A lone histidine sits among leucines and charged residues on a helical face of the target, the FeS assembly SUF system protein from Ignavibacteriota. The binder, a 126-residue nanobody, meets this face with all three CDR loops.

Target sequence: MRINYKQQQLIDDLFDHIKKKYPEIILKNLDVSPDDPEHIWINVIADMDEDKEIEMMEYSAELEADLLLDYGYRISIMPENPNAVYC

Starting nanobody: QVQLVESGGGLVQAGGSLRLSCAVSGRILAGWTFGWFRQAPGKEREFVATISWLDGDTLYADSVKGRFTISRDTAKNMVFLQMNSLKIEDTALYYCAVSKSLGPYPPVDPGDMDYWGQGTQVTVSS

Folding the sequences together gives this model.
């Protein structure tokens, strides 16, 4: 996976922006979409209810579209459902 | 291409009010942040206020908090600055600007802005 300096800056900026608004997310890793080798996934752990996760994803999708239009890079926040903790 | 056109400047007495408008032409992207900056004679251009286009979050310079209000109308592609309790030191050329930058904090430096308007003069007299 190749990520240039500008892509890394945009990845960091997008994640930090979403984290500021939704502090619950935790960065897991970066990955590449299986359908598009130029589409970078920011995989995050999102410990939040379904309604809040949908809100976050809709908010992020607007910013992700902006990054594509402004810079030509496809970068997406990809939330992962938290595991249940049994006591 | 985005163009920004300020209007609403003028001469006003100290203690008075004035409303600046910024008409935005072209395509606005949701993640952009709009701001007002000002430059007084002999001084550097300084931050006044910003507003996020998507969620409407605002930030103000300390010198204008409680007196100025930034707002936006997403249906009309307009950004506004309501200026109340004006002081002589508010005299400046006021610019509308926009930043494409993302990050955890709103862009407040002039160097963070990608597009600028031509400015509208505000003069506060005693």
């Amino acid at each position: 996976m190749r990520i240039n300096y500008k892509q890394q800056q945009l990845i960091d900026d997008l994640f930090d922006h979403i984290k500021k608004k939704y502090p619950e997310i935790i960065l897991k890793n970066l990955d590449v979409s299986p359908d598009d080798p130029e589409h970078i996934w920011i995989n995050v752990i999102a410990d939040m209810d379904e309604d809040k996760e949908i809100e976050m994803m809709e908010y992020s999708a607007e910013l992700e579209a902006d990054l594509l239009l402004d810079y030509g890079y496809r970068i997406s926040i990809m939330p992962e459902n938290p595991n249940a903790v049994y006591c | 291409q985005v163009q920004l056109v300020e209007s609403g400047g003028g001469l006003v007495q100290a203690g008075g009010s004035l409303r600046l408008s910024c008409a935005v032409s072209g395509r606005i992207l949701a993640g952009w942040t709009f701001g007002w900056f000002r430059q007084a004679p002999g001084k550097e251009r300084e931050f006044v206020a910003t507003i996020s286009w998507l969620d409407g979050d605002t930030l103000y310079a300390d010198s204008v908090k409680g007196r100025f209000t930034i707002s936006r109308d997403t249906a009309k592609n307009m950004v506004f600055l309501q200026m109340n309790s004006l002081k002589i030191e508010d005299t400046a050329l006021y610019y509308c600007a926009v930043s494409k930058s993302l990050g955890p904090y709103p862009p407040v430096d002039p160097g963070d802005m990608d597009y600028w308007g031509q400015g509208t003069q505000v003069t506060v007299s005693s």

Every structure and every effect on binding described here is a computed prediction, with nothing measured. Residues are numbered sequentially along each chain, not by an antibody scheme. All mutations are in the binder, and each mutant is compared with its parent, the best design so far.

## G31K and L54V

In CDR1, the backbone of Gly31 hydrogen-bonds to target Asp66, while Leu54 in CDR2 rests on target Tyr59, Glu62 and Leu63. Do G31K and L54V reduce the binder's predicted affinity?

Result: Yes, they reduce it sharply, and the starting design remains the parent. No reliable bound arrangement emerges, so the new contacts are unknown.

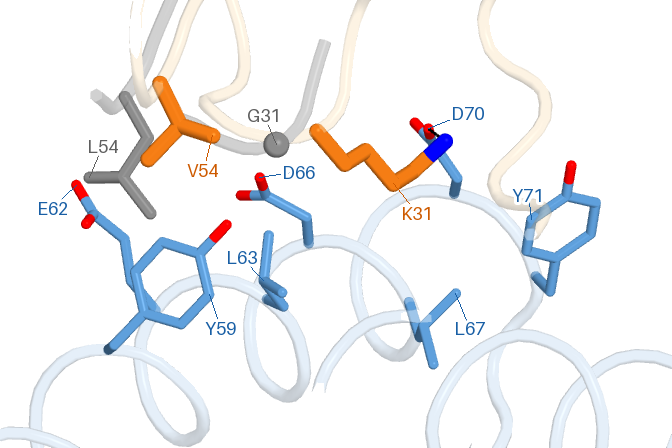
G31K and L54V near target Tyr59, Glu62, Leu63 and Asp66, with old side chains gray, new ones orange and target residues blue. These views use one predicted model apiece and draw its polar contacts as dashes; the text goes by what most predictions agree on, which may be fewer bonds.

## L102F and G103S

In CDR3, Leu102 touches target Asp13, Leu14, His17 and Leu63, and the backbone of Gly103 hydrogen-bonds to that histidine. Do L102F and G103S favor or disfavor binding?

Result: They strongly favor predicted binding, and this mutant becomes the parent. Phe102 keeps the leucine's contacts, adds target Leu10, Asp66 and Leu67, and takes over the backbone bond to His17. Ser103 only grazes the target. Binder Pro104 gains contact with target Asp13 and His17, while binder Asp55 loses its salt bridge to target Lys21. The ring probably fills the leucine-lined hollow more completely, though the serine may also help by reshaping the loop.

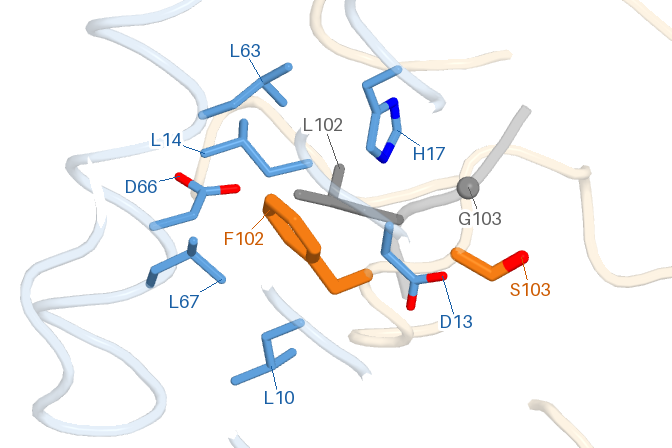
L102F and G103S among target Leu10, Leu14, His17, Leu63 and Leu67.

## A30L and F102I

Ala30 in CDR1 makes a backbone hydrogen bond to target Asp66, and Phe102 lies among the target's leucines. Could A30L and F102I give the binder a tighter hold?

Result: No, a far looser hold is predicted, and both are dropped. Leu30 touches target Glu62 but lacks the bond to Asp66. Ile102 keeps the backbone bond to target His17, yet no longer packs against that residue, Leu10 or Asp66. Either loop's losses could explain the decline.

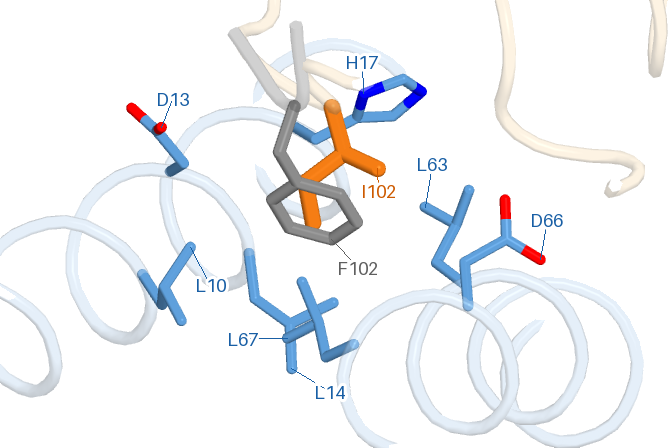
F102I beside target Leu10, Leu14, His17, Leu63 and Leu67.

## K100I and S103R

In CDR3, Lys100 just brushes target Asp70 and Tyr71, as Ser103 does Asp13 and His17. Might the mutant with K100I and S103R be expected to bind more poorly?

Result: Yes, much poorer binding is expected, and the parent stands. The mutant cannot be placed with confidence, and the faint original contacts do not explain so large a loss.

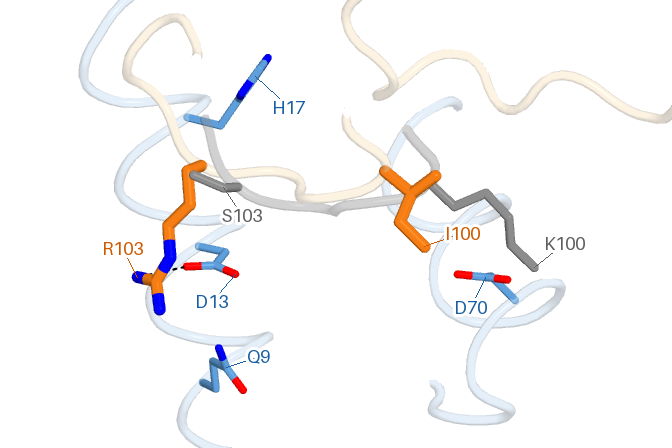
K100I and S103R with target Gln9, Asp13, His17 and Asp70.

## L54H and F102N

Binder Leu54 and Phe102 both touch target Leu63, the first beside Tyr59 and the second within the hollow. How do L54H and F102N rate as changes to binding?

Result: Very harmful, by prediction, so neither is kept. No dependable complex is found. Both mutations put polar groups where hydrophobic ones were packed, which plausibly makes burial more costly.

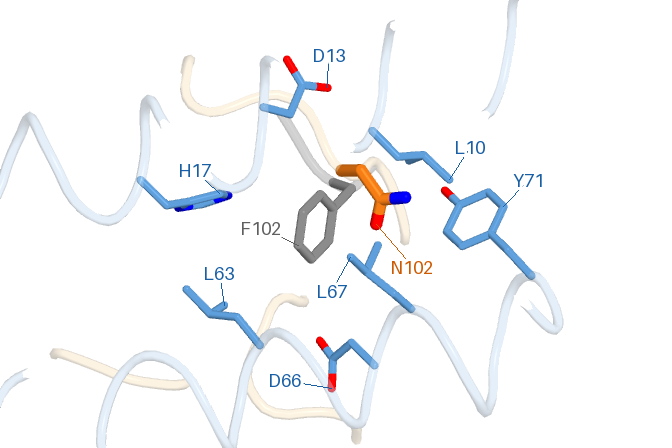
F102N laid onto the parent's pose, near target Leu10, His17, Leu63 and Leu67.

## F102L and M113Y

Phe102 spans the target's hollow, whereas Met113, further along CDR3, makes no lasting contact. Do F102L and M113Y reduce affinity for the target?

Result: Yes, computed affinity falls steeply, and the parent is unchanged. Leu102 retains only the backbone bond to target His17 and contact with Leu67, and binder Pro104 loses its packing against target Asp13 and His17. Tyr113 makes no lasting contact either. Since Ser103 is still present, this suggests that the ring matters, although an indirect effect of Tyr113 cannot be excluded.

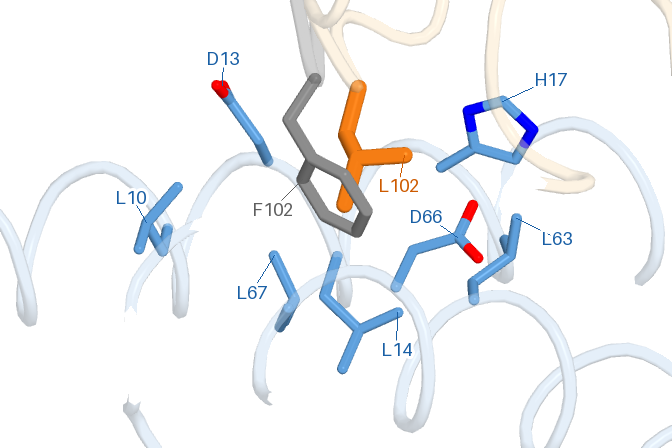
F102L among target Leu10, Leu14, His17, Leu63 and Leu67.

## G31D and D55N

Gly31 bonds through its backbone to target Asp66, and Asp55 in CDR2 both leans on and hydrogen-bonds to target Tyr59. Do G31D and D55N work for or against binding?

Result: They work heavily against predicted binding and are discarded. The mutant's position is uncertain. Asp31 may be repelled by target Asp66, and neutral Asn55 may be a weaker partner for the tyrosine.

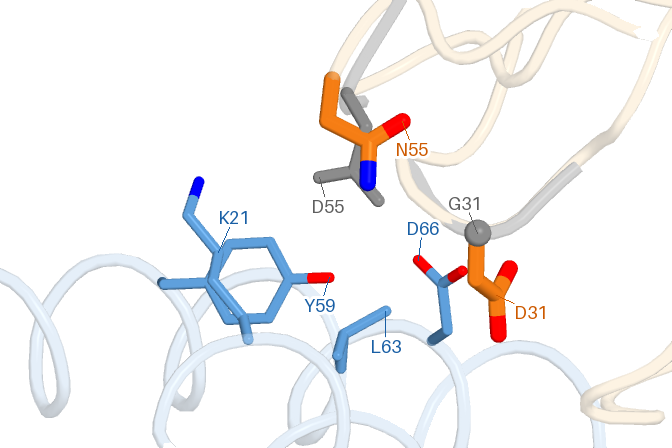
G31D and D55N laid onto the parent's pose, near target Lys21, Tyr59, Leu63 and Asp66.

## D55S and S103V

Asp55 pairs with target Tyr59, while Ser103 skims target Asp13 and His17. Could D55S and S103V tighten the binder's hold?

Result: No, the modelled hold is much looser, and the parent stays. There is no trustworthy structure to inspect, but serine may fail to reproduce the tyrosine contact, or branched valine may strain CDR3.

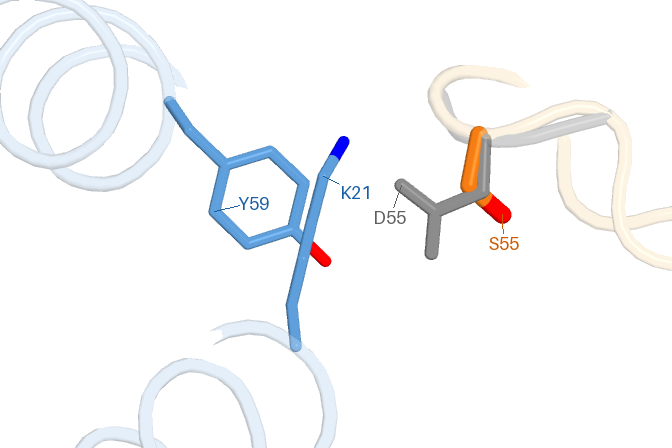
D55S laid onto the parent's pose, beside target Lys21 and Tyr59.

## G31S and G111A

Gly31 offers target Asp66 a backbone hydrogen bond, and Gly111 in CDR3 has no consistent target contact. Might the mutant with G31S and G111A be expected to bind more poorly?

Result: No, it is predicted to bind better, and it becomes the parent. Ser31 keeps the backbone bond and adds a side-chain hydrogen bond to the same aspartate. A small hydroxyl seems well suited to this carboxylate. Ala111 stays out of the interface, but could contribute by stiffening its loop.

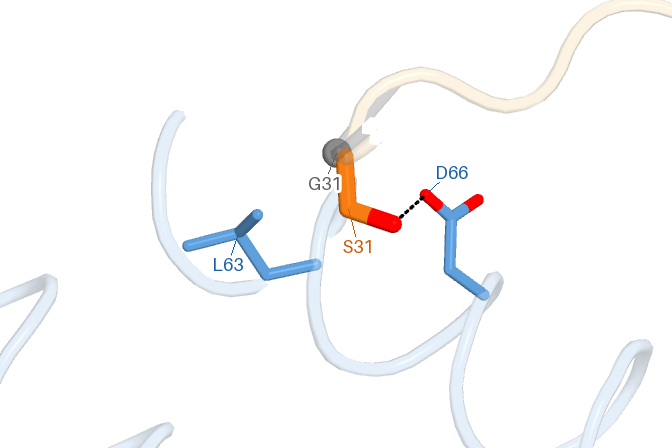
G31S next to target Leu63 and Asp66.

## L54K and K100R

Leu54 covers target Tyr59, Glu62 and Leu63, while Lys100 hardly reaches target Asp70 and Tyr71. How should L54K and K100R be rated for binding?

Result: Severely harmful, the prediction says, and both are set aside. Lys54 forms a salt bridge with target Glu62 but gives up Tyr59 and Leu63, and Arg100 remains marginal. An exposed charge pair apparently does not repay the lost hydrophobic packing.

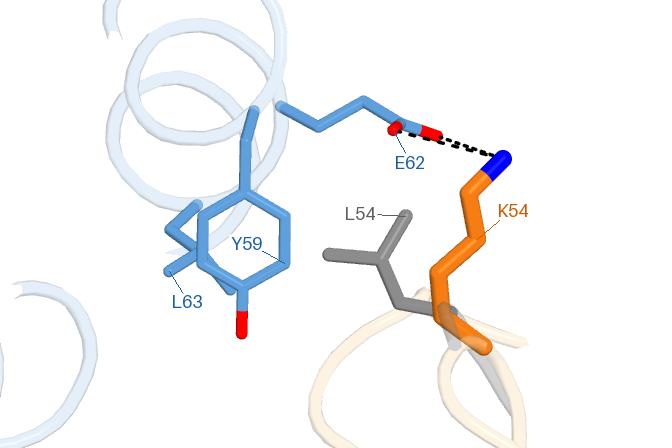
L54K with target Tyr59, Glu62 and Leu63.

## S31T and F102L

Ser31 bonds to target Asp66 through both backbone and side chain, and Phe102 touches target Leu10, Leu14, Leu63 and Leu67. Do S31T and F102L lower the binder's affinity?

Result: Yes, predicted affinity is far lower, so the parent is retained. No convincing binding mode appears. Removing the ring again accompanies a loss, though threonine's extra methyl may also crowd CDR1.

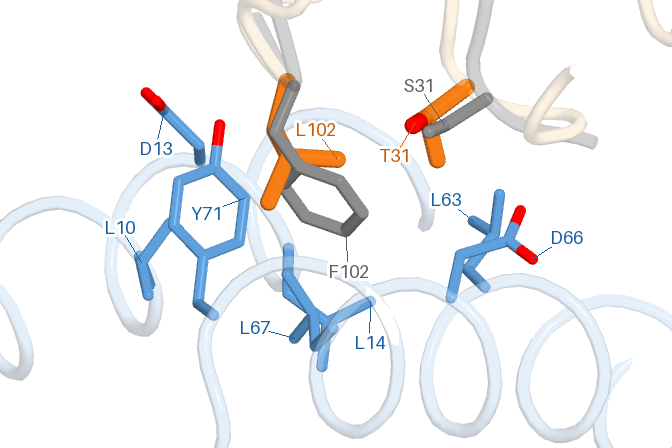
S31T and F102L near target Leu10, Leu14, Leu63, Asp66 and Leu67.

## R27L and D55L

Arg27 in CDR1 lightly touches target Leu69, and Asp55 hydrogen-bonds to target Tyr59. Is binding favored or disfavored by R27L and D55L?

Result: Modelled binding is greatly disfavored, and neither mutation carries forward. The mutant's contacts cannot be read reliably. A leucine side chain cannot hydrogen-bond to the tyrosine, which is one possible cause.

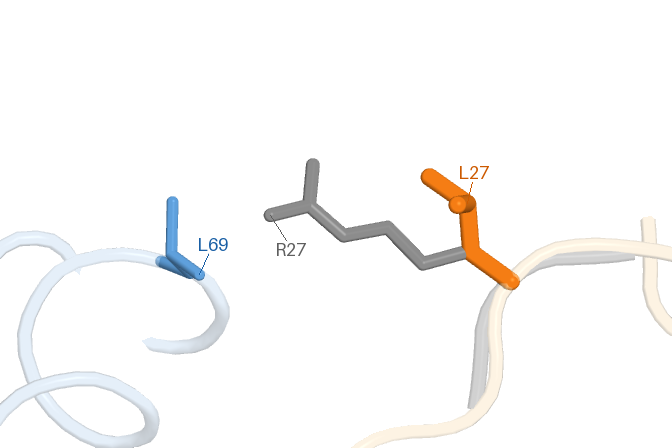
R27L laid onto the parent's pose, beside target Leu69.

## L29F and S31P

In CDR1, Leu29 lies against target Asp66 and Asp70, and Ser31 hydrogen-bonds to the first of these. Could L29F and S31P give a firmer grip?

Result: No, a much weaker grip is predicted, and the parent holds. Phe29 adds contact with target Leu69, but Pro31 merely touches Asp66. Proline has neither a backbone NH nor a hydroxyl to donate, and the missing hydrogen bonds probably outweigh the added packing.

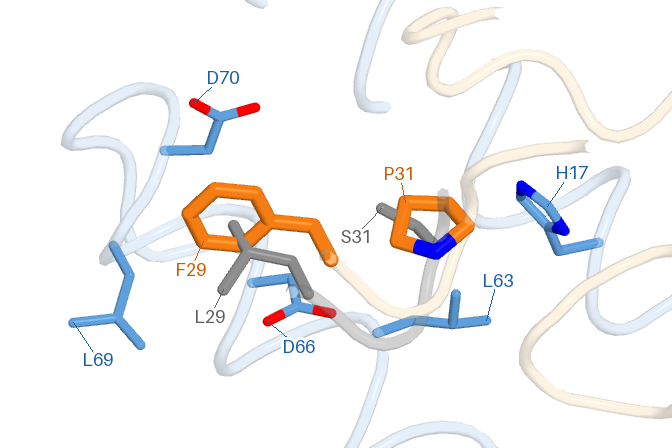
L29F and S31P near target Asp66, Leu69 and Asp70.

## L54M and P106F

Leu54 sits on target Tyr59, Glu62 and Leu63, and Pro106 in CDR3 grazes target Lys20. Might poorer binding be expected with L54M and P106F?

Result: Yes, poorer binding is expected, though the loss is less severe than the earlier ones, and the parent remains. Met54 touches the same residues as leucine, and Phe106 finds no steady partner. The contacts explain little here; methionine's flexibility or the loss of proline's rigidity may be responsible.

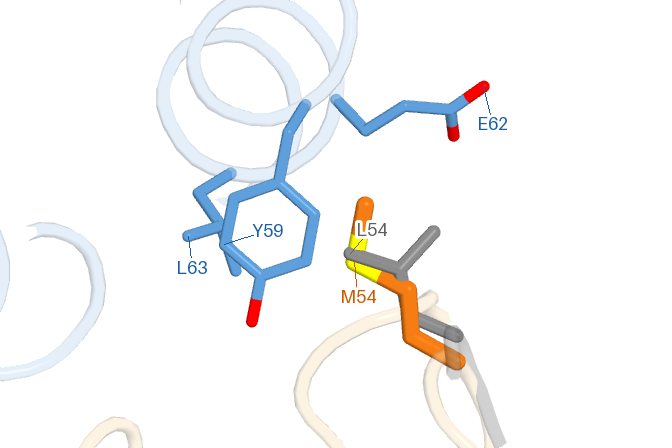
L54M against target Tyr59, Glu62 and Leu63.

## L54M and F102E

Leu54 occupies the patch around target Tyr59, and Phe102 the leucine-lined hollow. How does L54M combined with F102E rate?

Result: Highly harmful to predicted binding, so both are rejected. No credible placement is found. Burying glutamate among leucines, close to target Asp13 and Asp66, is likely to be costly, though Met54 may share the blame.

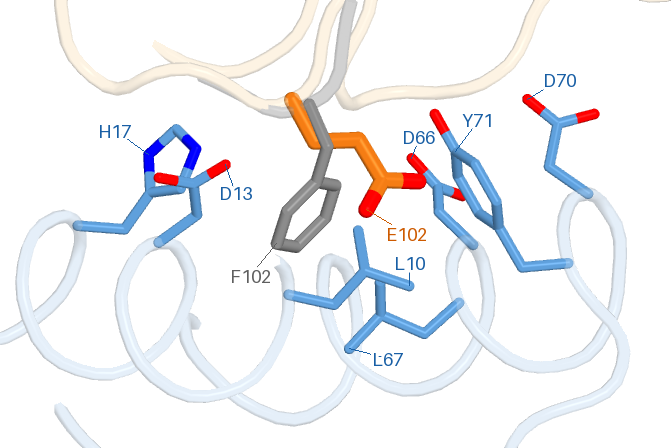
F102E laid onto the parent's pose, near target Leu10, Asp13, His17, Asp66 and Leu67.

## A30I and F102Y

Ala30 touches target Glu62 and bonds through its backbone to Asp66, while Phe102 fills the hollow beside target His17. Do A30I and F102Y reduce the binder's affinity?

Result: Yes, computed affinity drops a long way, and neither is adopted. Both residues keep their contacts, and Tyr102 adds a hydrogen bond to the backbone of target Leu63, while binder Asp55 loses its packing against target Tyr59. These shifts hardly explain the size of the drop. A buried hydroxyl or extra bulk at position 30 may carry a hidden cost.

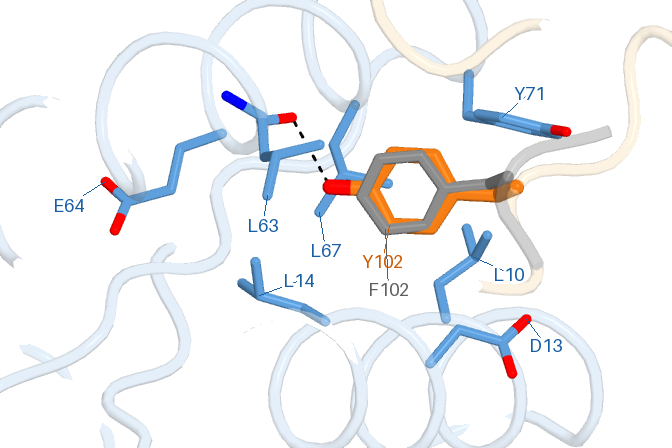
F102Y among target Leu10, Leu14, Leu63 and Leu67.

## L54R and P104Y

Leu54 meets target Tyr59, Glu62 and Leu63. In CDR3, Pro104 rests on target Asp13, Asp16 and His17, with a backbone hydrogen bond to Lys20. Do L54R and P104Y favor or disfavor binding?

Result: They strongly disfavor predicted binding, and the parent is kept. The bound geometry is unresolved. Arginine may suit the patch as poorly as lysine appeared to, and tyrosine may disturb a turn that proline supported.

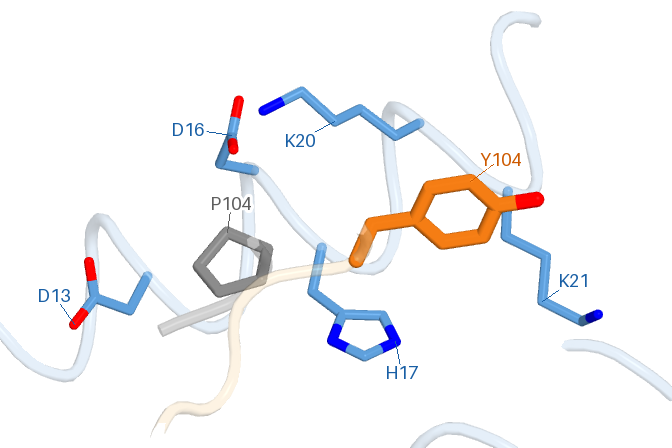
P104Y beside target Asp13, Asp16, His17, Lys20 and Lys21.

## What does this target want?

The best design carries L102F and G103S together with G31S and G111A. It is predicted to bind far better than the starting nanobody, and its interface is modelled with confidence.

Final nanobody: QVQLVESGGGLVQAGGSLRLSCAVSGRILASWTFGWFRQAPGKEREFVATISWLDGDTLYADSVKGRFTISRDTAKNMVFLQMNSLKIEDTALYYCAVSKSFSPYPPVDPADMDYWGQGTQVTVSS

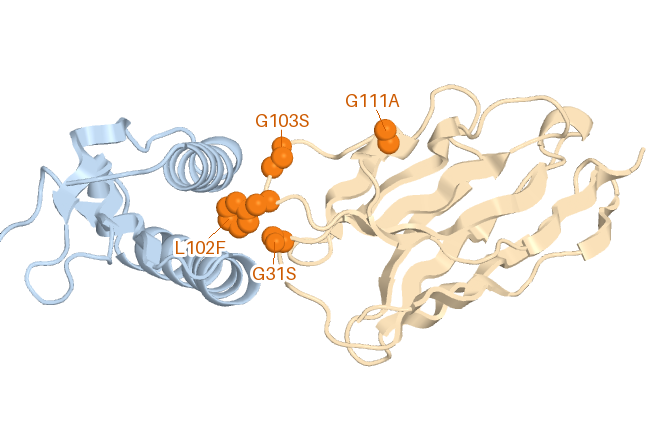
The whole final complex, with the target pale blue, the binder pale orange and the side chains that differ from the start as orange spheres.

Because the mutations come in pairs, preferences at single positions are inferences. In CDR3, the predictions favor phenylalanine at 102, its ring among target Leu10, Leu14, Leu63 and Leu67 and its backbone bonded to His17, with binder Pro104 resting alongside. In CDR1, they favor small residues, Ala30 and Ser31, that present hydrogen-bond donors to target Asp66. In CDR2, they favor Leu54 across target Tyr59, Glu62 and Leu63, with binder Asp55 bonding to the tyrosine.

The predictions argue against aliphatic, polar or charged replacements at binder position 102, and even tyrosine fares poorly in the pair tried. They also discourage bulk at 30, proline or anything larger than serine at 31, positive charge at 54, and replacing Asp55. Although this face is rich in acidic residues, no mutant that introduces lysine or arginine improves predicted binding. What the predictions reward is close hydrophobic packing, supported by small, well-placed hydrogen-bonding groups.